# Editing a nanobody against a DUF5615 domain-containing protein

Target, a DUF5615 domain-containing protein from Bacteroidota: MLLNMKLLFDENISYRIVKKIAEHFHDSAHVSNFGLIHADDQNVRTFAESNQFAIVTNDSDFNEMAMLYGFPPKIIWLQTGNLRTDDIARLLIKHKENIMSFSENKVNSVLIITI

Starting nanobody, numbered sequentially: EVQLVESGGGLVQAGDSLRLSCTASGRISSSSFMAWFRQAPGKEREFVSVIQRSSGYTDYADSVRGRFSISADSAKNTVYLQMNSLKPEDTAVYYCAVGTVLFLNGGYPESLYDHWGQGTQVTVSS

Structure prediction before any mutation:
């Protein structure tokens, strides 16, 4: 199955990422597109669930909520340290097949990507 | 380039213990996921255990939980699998693998792992 996975990037990742990954992850967005800058993590989670986004984040708070409440939304947790936006984009594209497999499975709520 | 070498396999009796080692050549980040898989004759290769050295995260297949323990020596790029209370069903070639992606809390498909060792045979006789 070749479903697209829409990514919602957390405020701590540059909004410039969206353009860099758009050809691989159609209809992805940044929280700034929806007025969610500084929103509580629960509000971001609820928005992502309602709009069928997976959340891309570099902090653990979304992972903790995923452990309590499951998916949707699915969480992509970047354990990469400080990477430039281009390097984050390349990393997501490099792992596109694993991300798509993750999006399809009915078991896991969190995918971890490291360097 | 990363190369993985397993050692410590052998022939043992049911109930015995055995310790496998996997040493990586080349640089492996402490944030990488190092795992053991095994393949019994006529069966698909299956997940056994995983560790992330940086966080201390570990997980185990249900079939080995409580009997096997994974650990690491961060100074030597070495991962260990302590296998206790071995059963004939544990007979397999054991493979070390490393990757940079993990499905948290289960679902450890082979596609997540970029580098694999050659394997070491473990045989448990009744």
């Amino acid at each position: 199955m070749l479903l697209n996975m829409k990514l919602l990037f957390d405020e701590n990742i540059s909004y410039r990422i969206v353009k860099k990954i758009a050809e691989h992850f159609h209809d992805s967005a940044h929280v700034s597109n929806f007025g969610l800058i500084h929103a509580d993590d629960q509000n971001v989670r609820t928005f992502a669930e309602s709009n069928q986004f997976a959340i891309v984040t570099n902090d653990s708070d979304f992972n903790e909520m995923a452990m309590l409440y499951g998916f949707p939304p699915k969480i992509i947790w970047l354990q990469t340290g400080n990477l430039r936006t281009d390097d984050i984009a390349r990393l997501l594209i490099k792992h596109k097949e694993n991300i798509m497999s993750f999006s399809e499975n009915k078991v896991n709520s969190v995918l971890i990507i490291t360097i | 380039e990363v190369q993985l070498v397993e050692s410590g396999g052998g022939l043992v009796q049911a109930g015995d213990s055995l310790r496998l080692s996997c040493t990586a050549s080349g640089r492996i980040s402490s944030s990488s996921f190092m795992a053991w898989f095994r393949q019994a004759p006529g069966k698909e290769r299956e997940f056994v255990s995983v560790i992330q050295r940086s966080s201390g995260y570990t997980d185990y297949a249900d079939s080995v939980r409580g009997r096997f323990s994974i650990s690491a020596d961060s100074a030597k790029n070495t991962v260990y699998l302590q296998m206790n209370s071995l059963k004939p069903e544990d007979t397999a070639v054991y493979y070390c693998a490393v990757g940079t992606v993990l499905f948290l809390n289960g679902g450890y498909p082979e596609s997540l792992y970029d580098h694999w060792g050659q394997g070491t045979q473990v045989t448990v006789s009744s």

All structures and binding changes described here are computed predictions, not experimental observations.

## Trial 1

What do F33T, T100L and L102I do? The binder's Phe33 (CDR1) packs against target Ile112 and Thr114, while Thr100 and Leu102 (CDR3) form backbone hydrogen bonds with Thr114 and Ile112, respectively.

Prediction: The variant scores far below the starting design, which remains the parent. No reliable complex emerges; losing the aromatic ring or crowding the paired backbones may be responsible.

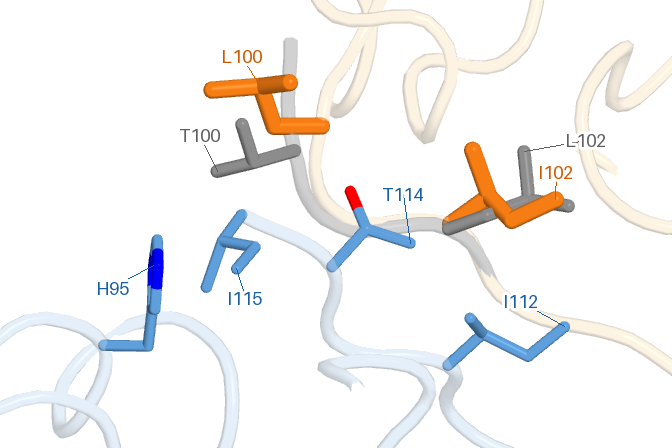
T100L and L102I near target Ile112 and Thr114, with old side chains gray, new ones orange and target residues blue. Throughout, dashed lines are the polar contacts of just the one model drawn; the discussion ignores those that don't recur across predictions.

## Trial 2

How do S29G, F103Y and S111I fare? In the binder, Ser29 grazes target Ile115, Phe103 rests on target Phe102, Asn108 and Leu111, and Ser111 hydrogen-bonds to target Asn98.

Prediction: Binding is expected to be much weaker, and no dependable pose is found. Tyrosine's hydroxyl may suit that largely nonpolar patch poorly, though it is only one suspect.

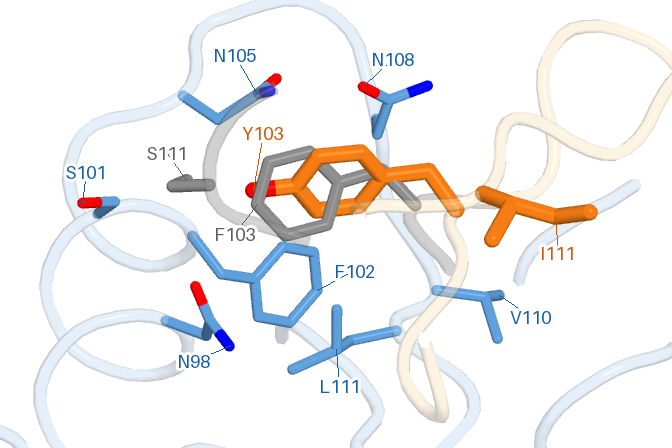
F103Y and S111I with target Asn98, Phe102, Asn108 and Leu111.

## Trial 3

What follows from S31R, S32R and T100A? The binder's Ser31 and Thr100 both pack against and hydrogen-bond to target Thr114, while Ser32 skims Thr114 and Ile115.

Prediction: The effect is positive, and this becomes the parent. Arg31 keeps only the packing, but Arg32 hydrogen-bonds to the target's Ile115 backbone. Ala100 retains the backbone pairing and adds a hydrogen bond to Thr114, and binder Val101 gains packing on target Ile113. A smaller side chain may let CDR3 settle closer.

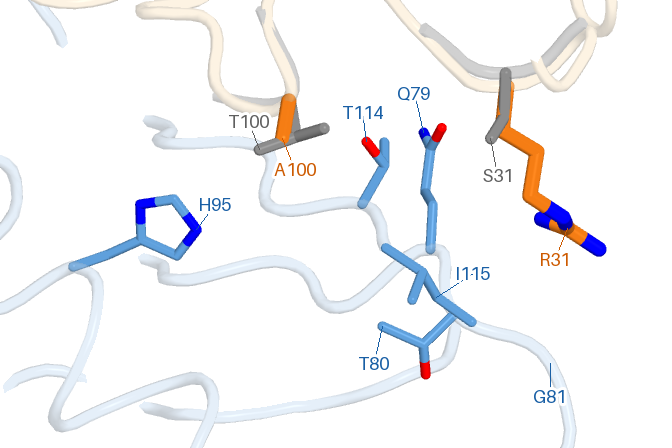
T100A and S31R beside target Gln79, Thr114 and Ile115.

## Trial 4

What about Q52R, G106T and L112N? The binder's Gln52 (CDR2) hydrogen-bonds to target Gln79, Gly106 bonds through its backbone to target Asn108, and Leu112 packs on target Asn98.

Prediction: They are expected to hurt considerably, so the parent stays. Arg52 and Thr106 preserve those bonds, but Asn112 hardly reaches Asn98. Target Thr114 loses Phe33's packing and a hydrogen bond from Ala100, though Ala100 now packs on it. These modest shifts do not clearly explain so large a drop.

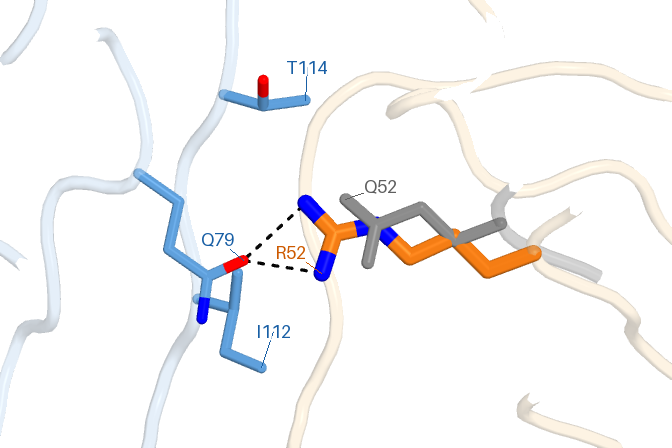
Q52R with target Gln79, Ile112 and Thr114.

## Trial 5

What happens with F33D, G106Q and G107Y? Binder Phe33 covers target Ile112 and Thr114, Gly106 hydrogen-bonds to target Asn108, and Gly107 brushes it.

Prediction: The set is predicted to impair binding severely, leaving no credible pose. Aspartate brings charge to a hydrophobic contact, and replacing both glycines may strain the CDR3 loop.

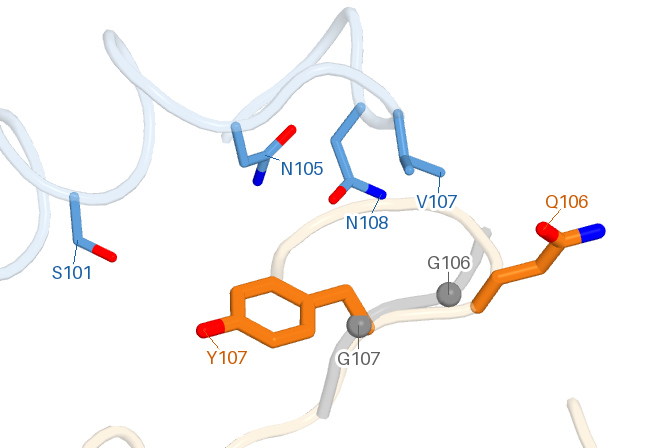
G107Y and G106Q near target Asn105, Val107 and Asn108.

## Trial 6

How does the parent respond to F33Y, A100Y and S111L? Its Phe33 lies on target Ile112 and Thr114, Ala100 hydrogen-bonds to Thr114, and Ser111 now only grazes target Asn98.

Prediction: The variant scores far below the parent. Tyr100 keeps its bonds and packs on target Ile115, but Tyr33 loses Ile112 and Leu111 adds little. Binder Arg31 gains a bond to target Thr80, while Arg32 and Gly106 lose theirs. The added bulk may displace the loops.

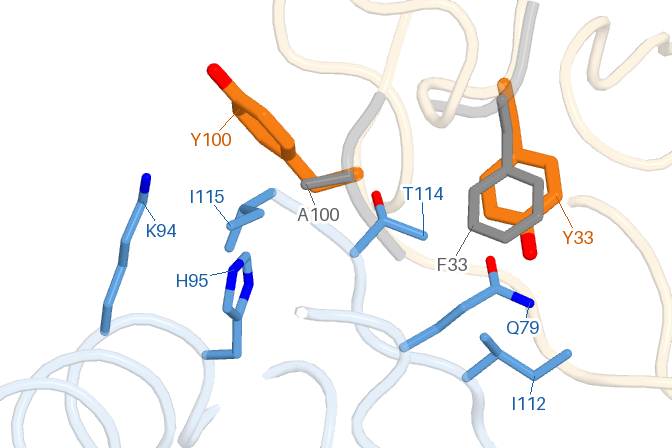
A100Y and F33Y with target Ile112, Thr114 and Ile115.

## Trial 7

What is the effect of R31Y, L102N and L104D? Binder Arg31 packs on target Thr114. Leu102 and Leu104 pair backbones with target Ile112 and Val110, respectively, and lay their side chains on that strand.

Prediction: The effect is strongly negative, and the complex cannot be placed reliably. Aspartate against hydrophobic Val110 and Ile112 is a plausible cause.

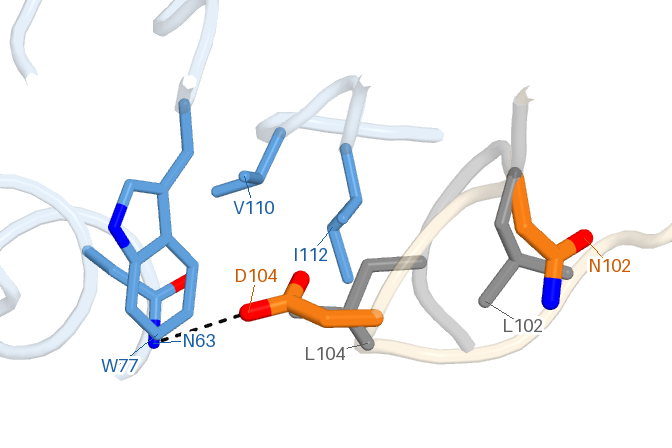
L104D and L102N beside target Trp77, Val110 and Ile112.

## Trial 8

Where do R53A, E110P and L112H lead? The binder's Arg53 (CDR2) and Glu110 (CDR3) make no lasting target contact, and Leu112 packs on target Asn98.

Prediction: This is expected to be a stronger binder and becomes the parent. Ala53 and Pro110 make no steady contact either, and His112 just brushes target Asn98 and Leu111. Binder Leu104 gains target Asn63 but loses a hydrogen bond to Asn108, and Val101 loses target Ile113. The contacts do not explain the gain; proline may steady the loop.

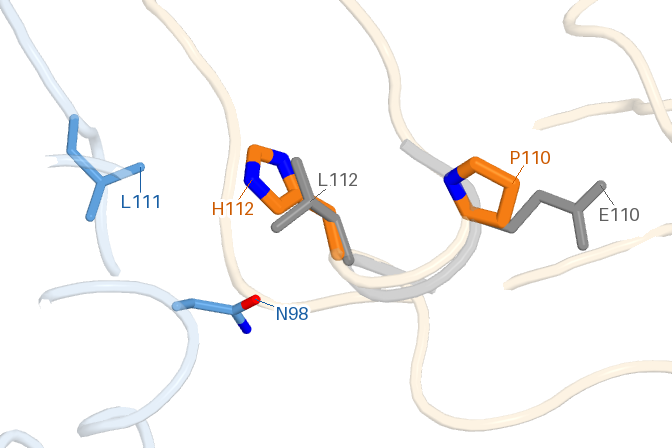
L112H and E110P with target Asn98 and Leu111.

## Trial 9

What comes of R32Y, L102P and L104V? Binder Arg32 holds target Ile115 but sits near the like-charged Lys94. Leu102 pairs with target Ile112, and Leu104 packs on target Asn63, Val110 and Ile112.

Prediction: These edits are expected to hurt badly, and no trustworthy pose results. Proline lacks the backbone NH used in strand pairing, and valine has less reach than leucine.

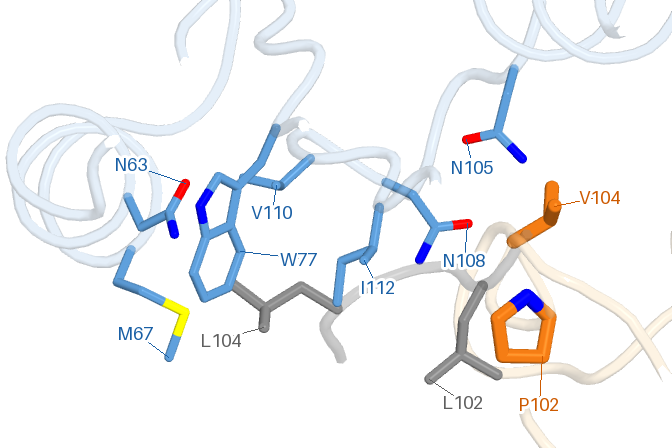
L104V and L102P near target Val110 and Ile112, with the variant overlaid on the parent's pose.

## Trial 10

How do S29P, R32T and L102N compare? Binder Ser29 skims target Ile115, Arg32 packs against and hydrogen-bonds to it, and Leu102 contacts target Ile112 through both backbone and side chain.

Prediction: The variant scores about level with the parent, which is kept. Pro29 packs on Ile115, while Thr32 sheds both the bond and the charge near target Lys94. Asn102 retains only the backbone pairing, suggesting that leucine's packing is dispensable here.

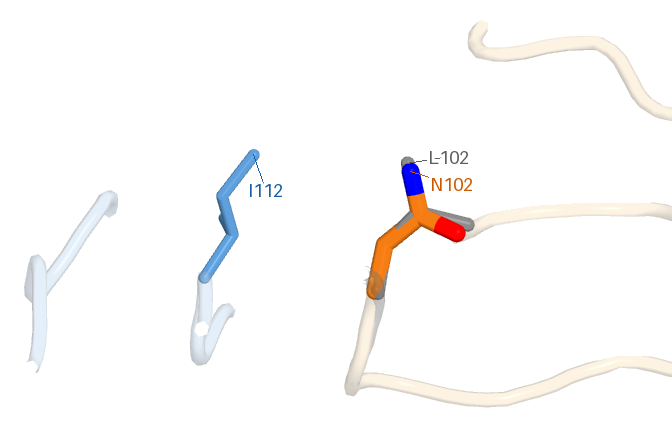
L102N beside target Ile112.

## Trial 11

What do F103N, N105F and G106L bring? In the binder, Phe103 sits on target Phe102, Asn108 and Leu111, Asn105 packs on target Met67, and Gly106 hydrogen-bonds to Asn108.

Prediction: A much weaker binder is expected. Asn103 and Phe105 make only glancing contacts, and Leu106 trades the hydrogen bond for packing around target Phe102 and Val107. That packing apparently cannot make up for the lost ring and the shifted loop.

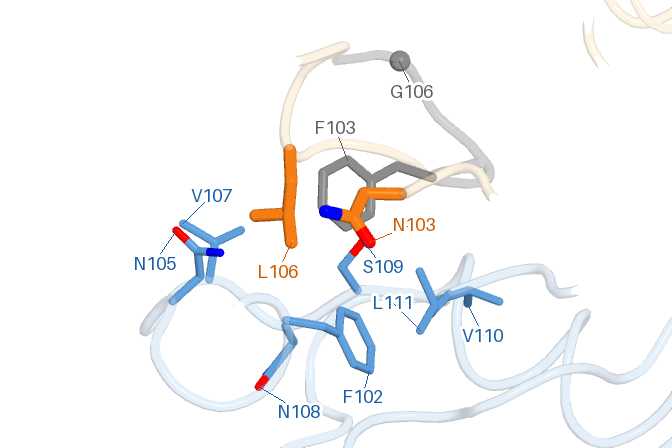
F103N and G106L with target Phe102, Val107, Asn108 and Leu111.

## Trial 12

What results from Q52L, L102I and F103L? Binder Gln52 hydrogen-bonds to target Gln79, Leu102 pairs with target Ile112, and Phe103 rests against target Phe102 and Leu111.

Prediction: The variant scores far below the parent, with no convincing pose. Leucine cannot make glutamine's side-chain hydrogen bond, and hydrophobicity alone may not replace the ring at 103.

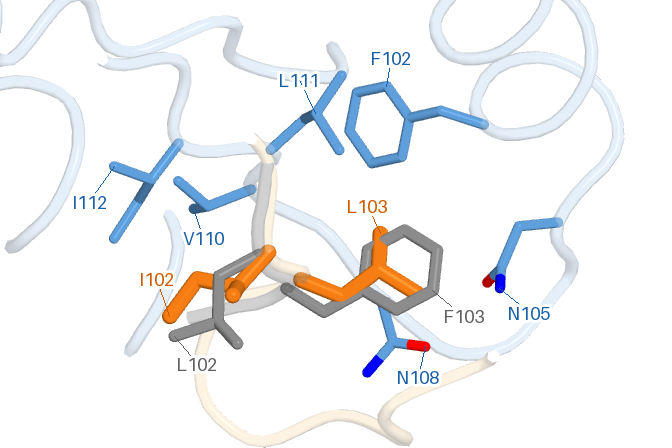
F103L and L102I near target Phe102, Leu111 and Ile112.

## Trial 13

And F103P, G106N and S111G? The binder's Phe103 packs on target Phe102, Asn108 and Leu111, Gly106 bonds to Asn108, and Ser111 lightly touches target Asn98.

Prediction: They are predicted to impair binding greatly. Asn106 keeps the bond and adds packing on target Val107, but Pro103 no longer reaches Phe102, Gly111 has no steady contact, and binder Leu104 loses target Asn63. Losing the aromatic contact probably contributes.

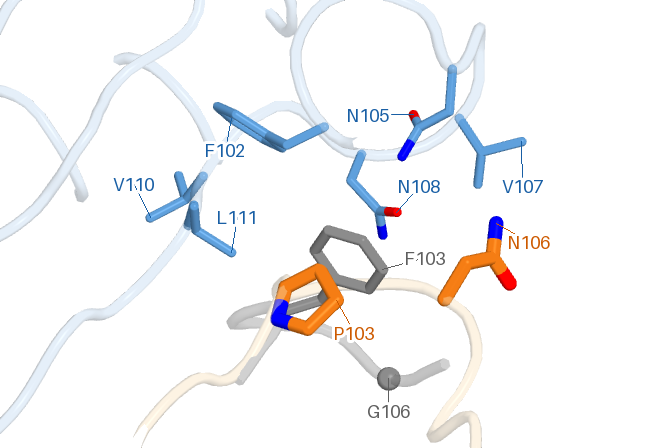
F103P and G106N with target Phe102, Val107, Asn108 and Leu111.

## Trial 14

What changes with R32F, L102S and S111D? Binder Arg32 holds target Ile115 close to Lys94, Leu102 pairs with and packs on target Ile112, and Ser111 grazes target Asn98.

Prediction: The set is expected to help and becomes the parent. Phe32 packs on target Thr114 and Ile115, whose backbone now hydrogen-bonds to binder Ser29 and Arg31. Ser102 keeps the backbone pairing, and Asp111 stays peripheral. Phenylalanine may relieve charge repulsion while supplying packing that threonine lacked in trial 10, although no variant isolates it.

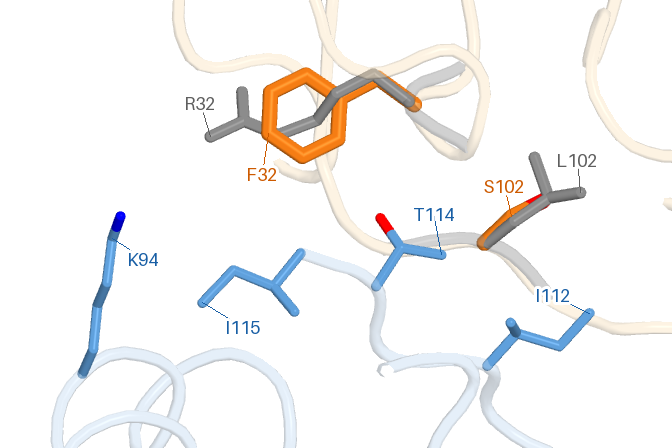
R32F and L102S with target Lys94, Ile112, Thr114 and Ile115.

## Trial 15

How do F33I, L104Y and H112L perform? Binder Phe33 covers target Ile112 and Thr114, Leu104 nestles among target Asn63, Trp77, Val110 and Ile112, and His112 brushes target Asn98 and Leu111.

Prediction: The effect is strongly negative. Tyr104 swaps Asn63 for Met67, and Leu112 remains marginal. Ile33 only skims Thr114, while binder Phe32 loses that contact and Arg31 its bond to Ile115. The ring at 33 may help seat all of CDR1.

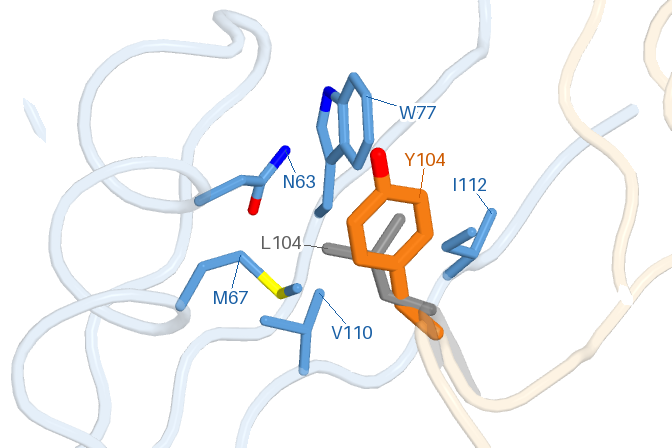
L104Y among target Asn63, Met67, Trp77, Val110 and Ile112.

## Trial 16

What do R31F, A100V and V101Y do? Binder Arg31 packs on target Gln79, Thr80 and Thr114 and bonds to Ile115, Ala100 pairs with Thr114, and Val101 fits against target His95, Asn98 and Ile113.

Prediction: The variant scores far below the parent and yields no reliable pose. Larger side chains at 100 and 101 may obstruct the strand pairing.

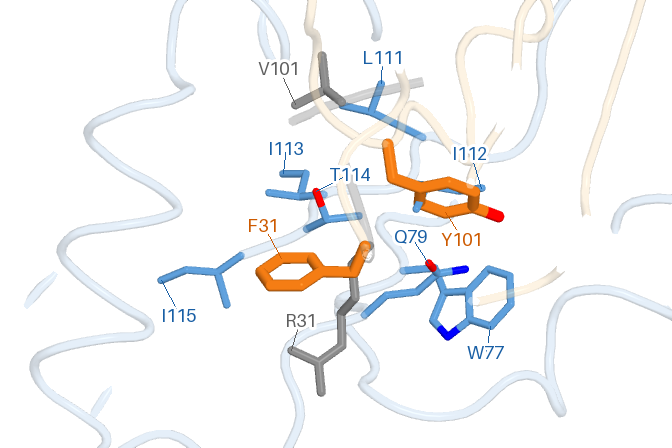
V101Y and R31F near target Gln79, Ile113 and Thr114, with the variant overlaid on the parent's pose.

## What does this target want from a binder?

The best design comes from trial 14 and is predicted to bind far more strongly than the starting nanobody, with a confidently modelled interface. It carries S31R, S32F, R53A, T100A, L102S, E110P, S111D and L112H.

Final sequence: EVQLVESGGGLVQAGDSLRLSCTASGRISSRFFMAWFRQAPGKEREFVSVIQASSGYTDYADSVRGRFSISADSAKNTVYLQMNSLKPEDTAVYYCAVGAVSFLNGGYPPDHYDHWGQGTQVTVSS

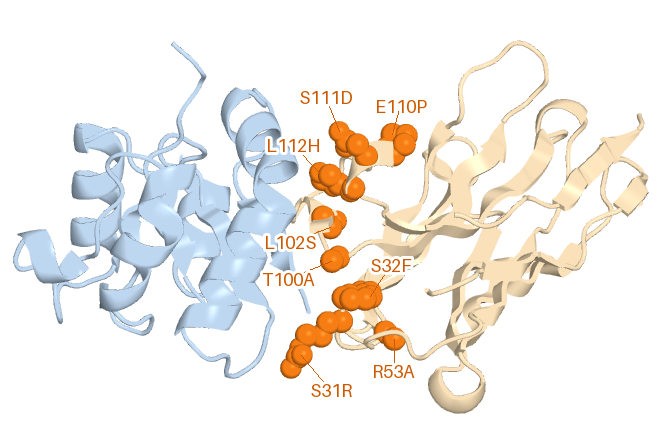
The final complex, with the target pale blue, the binder pale orange and side chains that differ from the start as orange spheres.

Edits always came in groups, so preferences at single positions are inferences. The predictions favor a CDR3 whose residues 100, 102 and 104 pair backbones with target Thr114, Ile112 and Val110. Small side chains suit binder positions 100 and 101, and 102 can be small and polar. Binder Phe103 supplies a ring against target Phe102 and Leu111, Leu104 a hydrophobic fit beside Trp77, and Gly106 a backbone bond to Asn108.

Outside CDR3, the predictions favor binder Phe32 and Phe33 over the end of the target strand, Ser29 and Arg31 bonding to the Ile115 backbone, and Gln52 bonding to Gln79.

They argue against replacing binder Phe33, Phe103, Leu104 or Gly106, adding bulk at 100 or 101, placing proline or isoleucine at 102 and, more tentatively, leaving positive charge near target Lys94.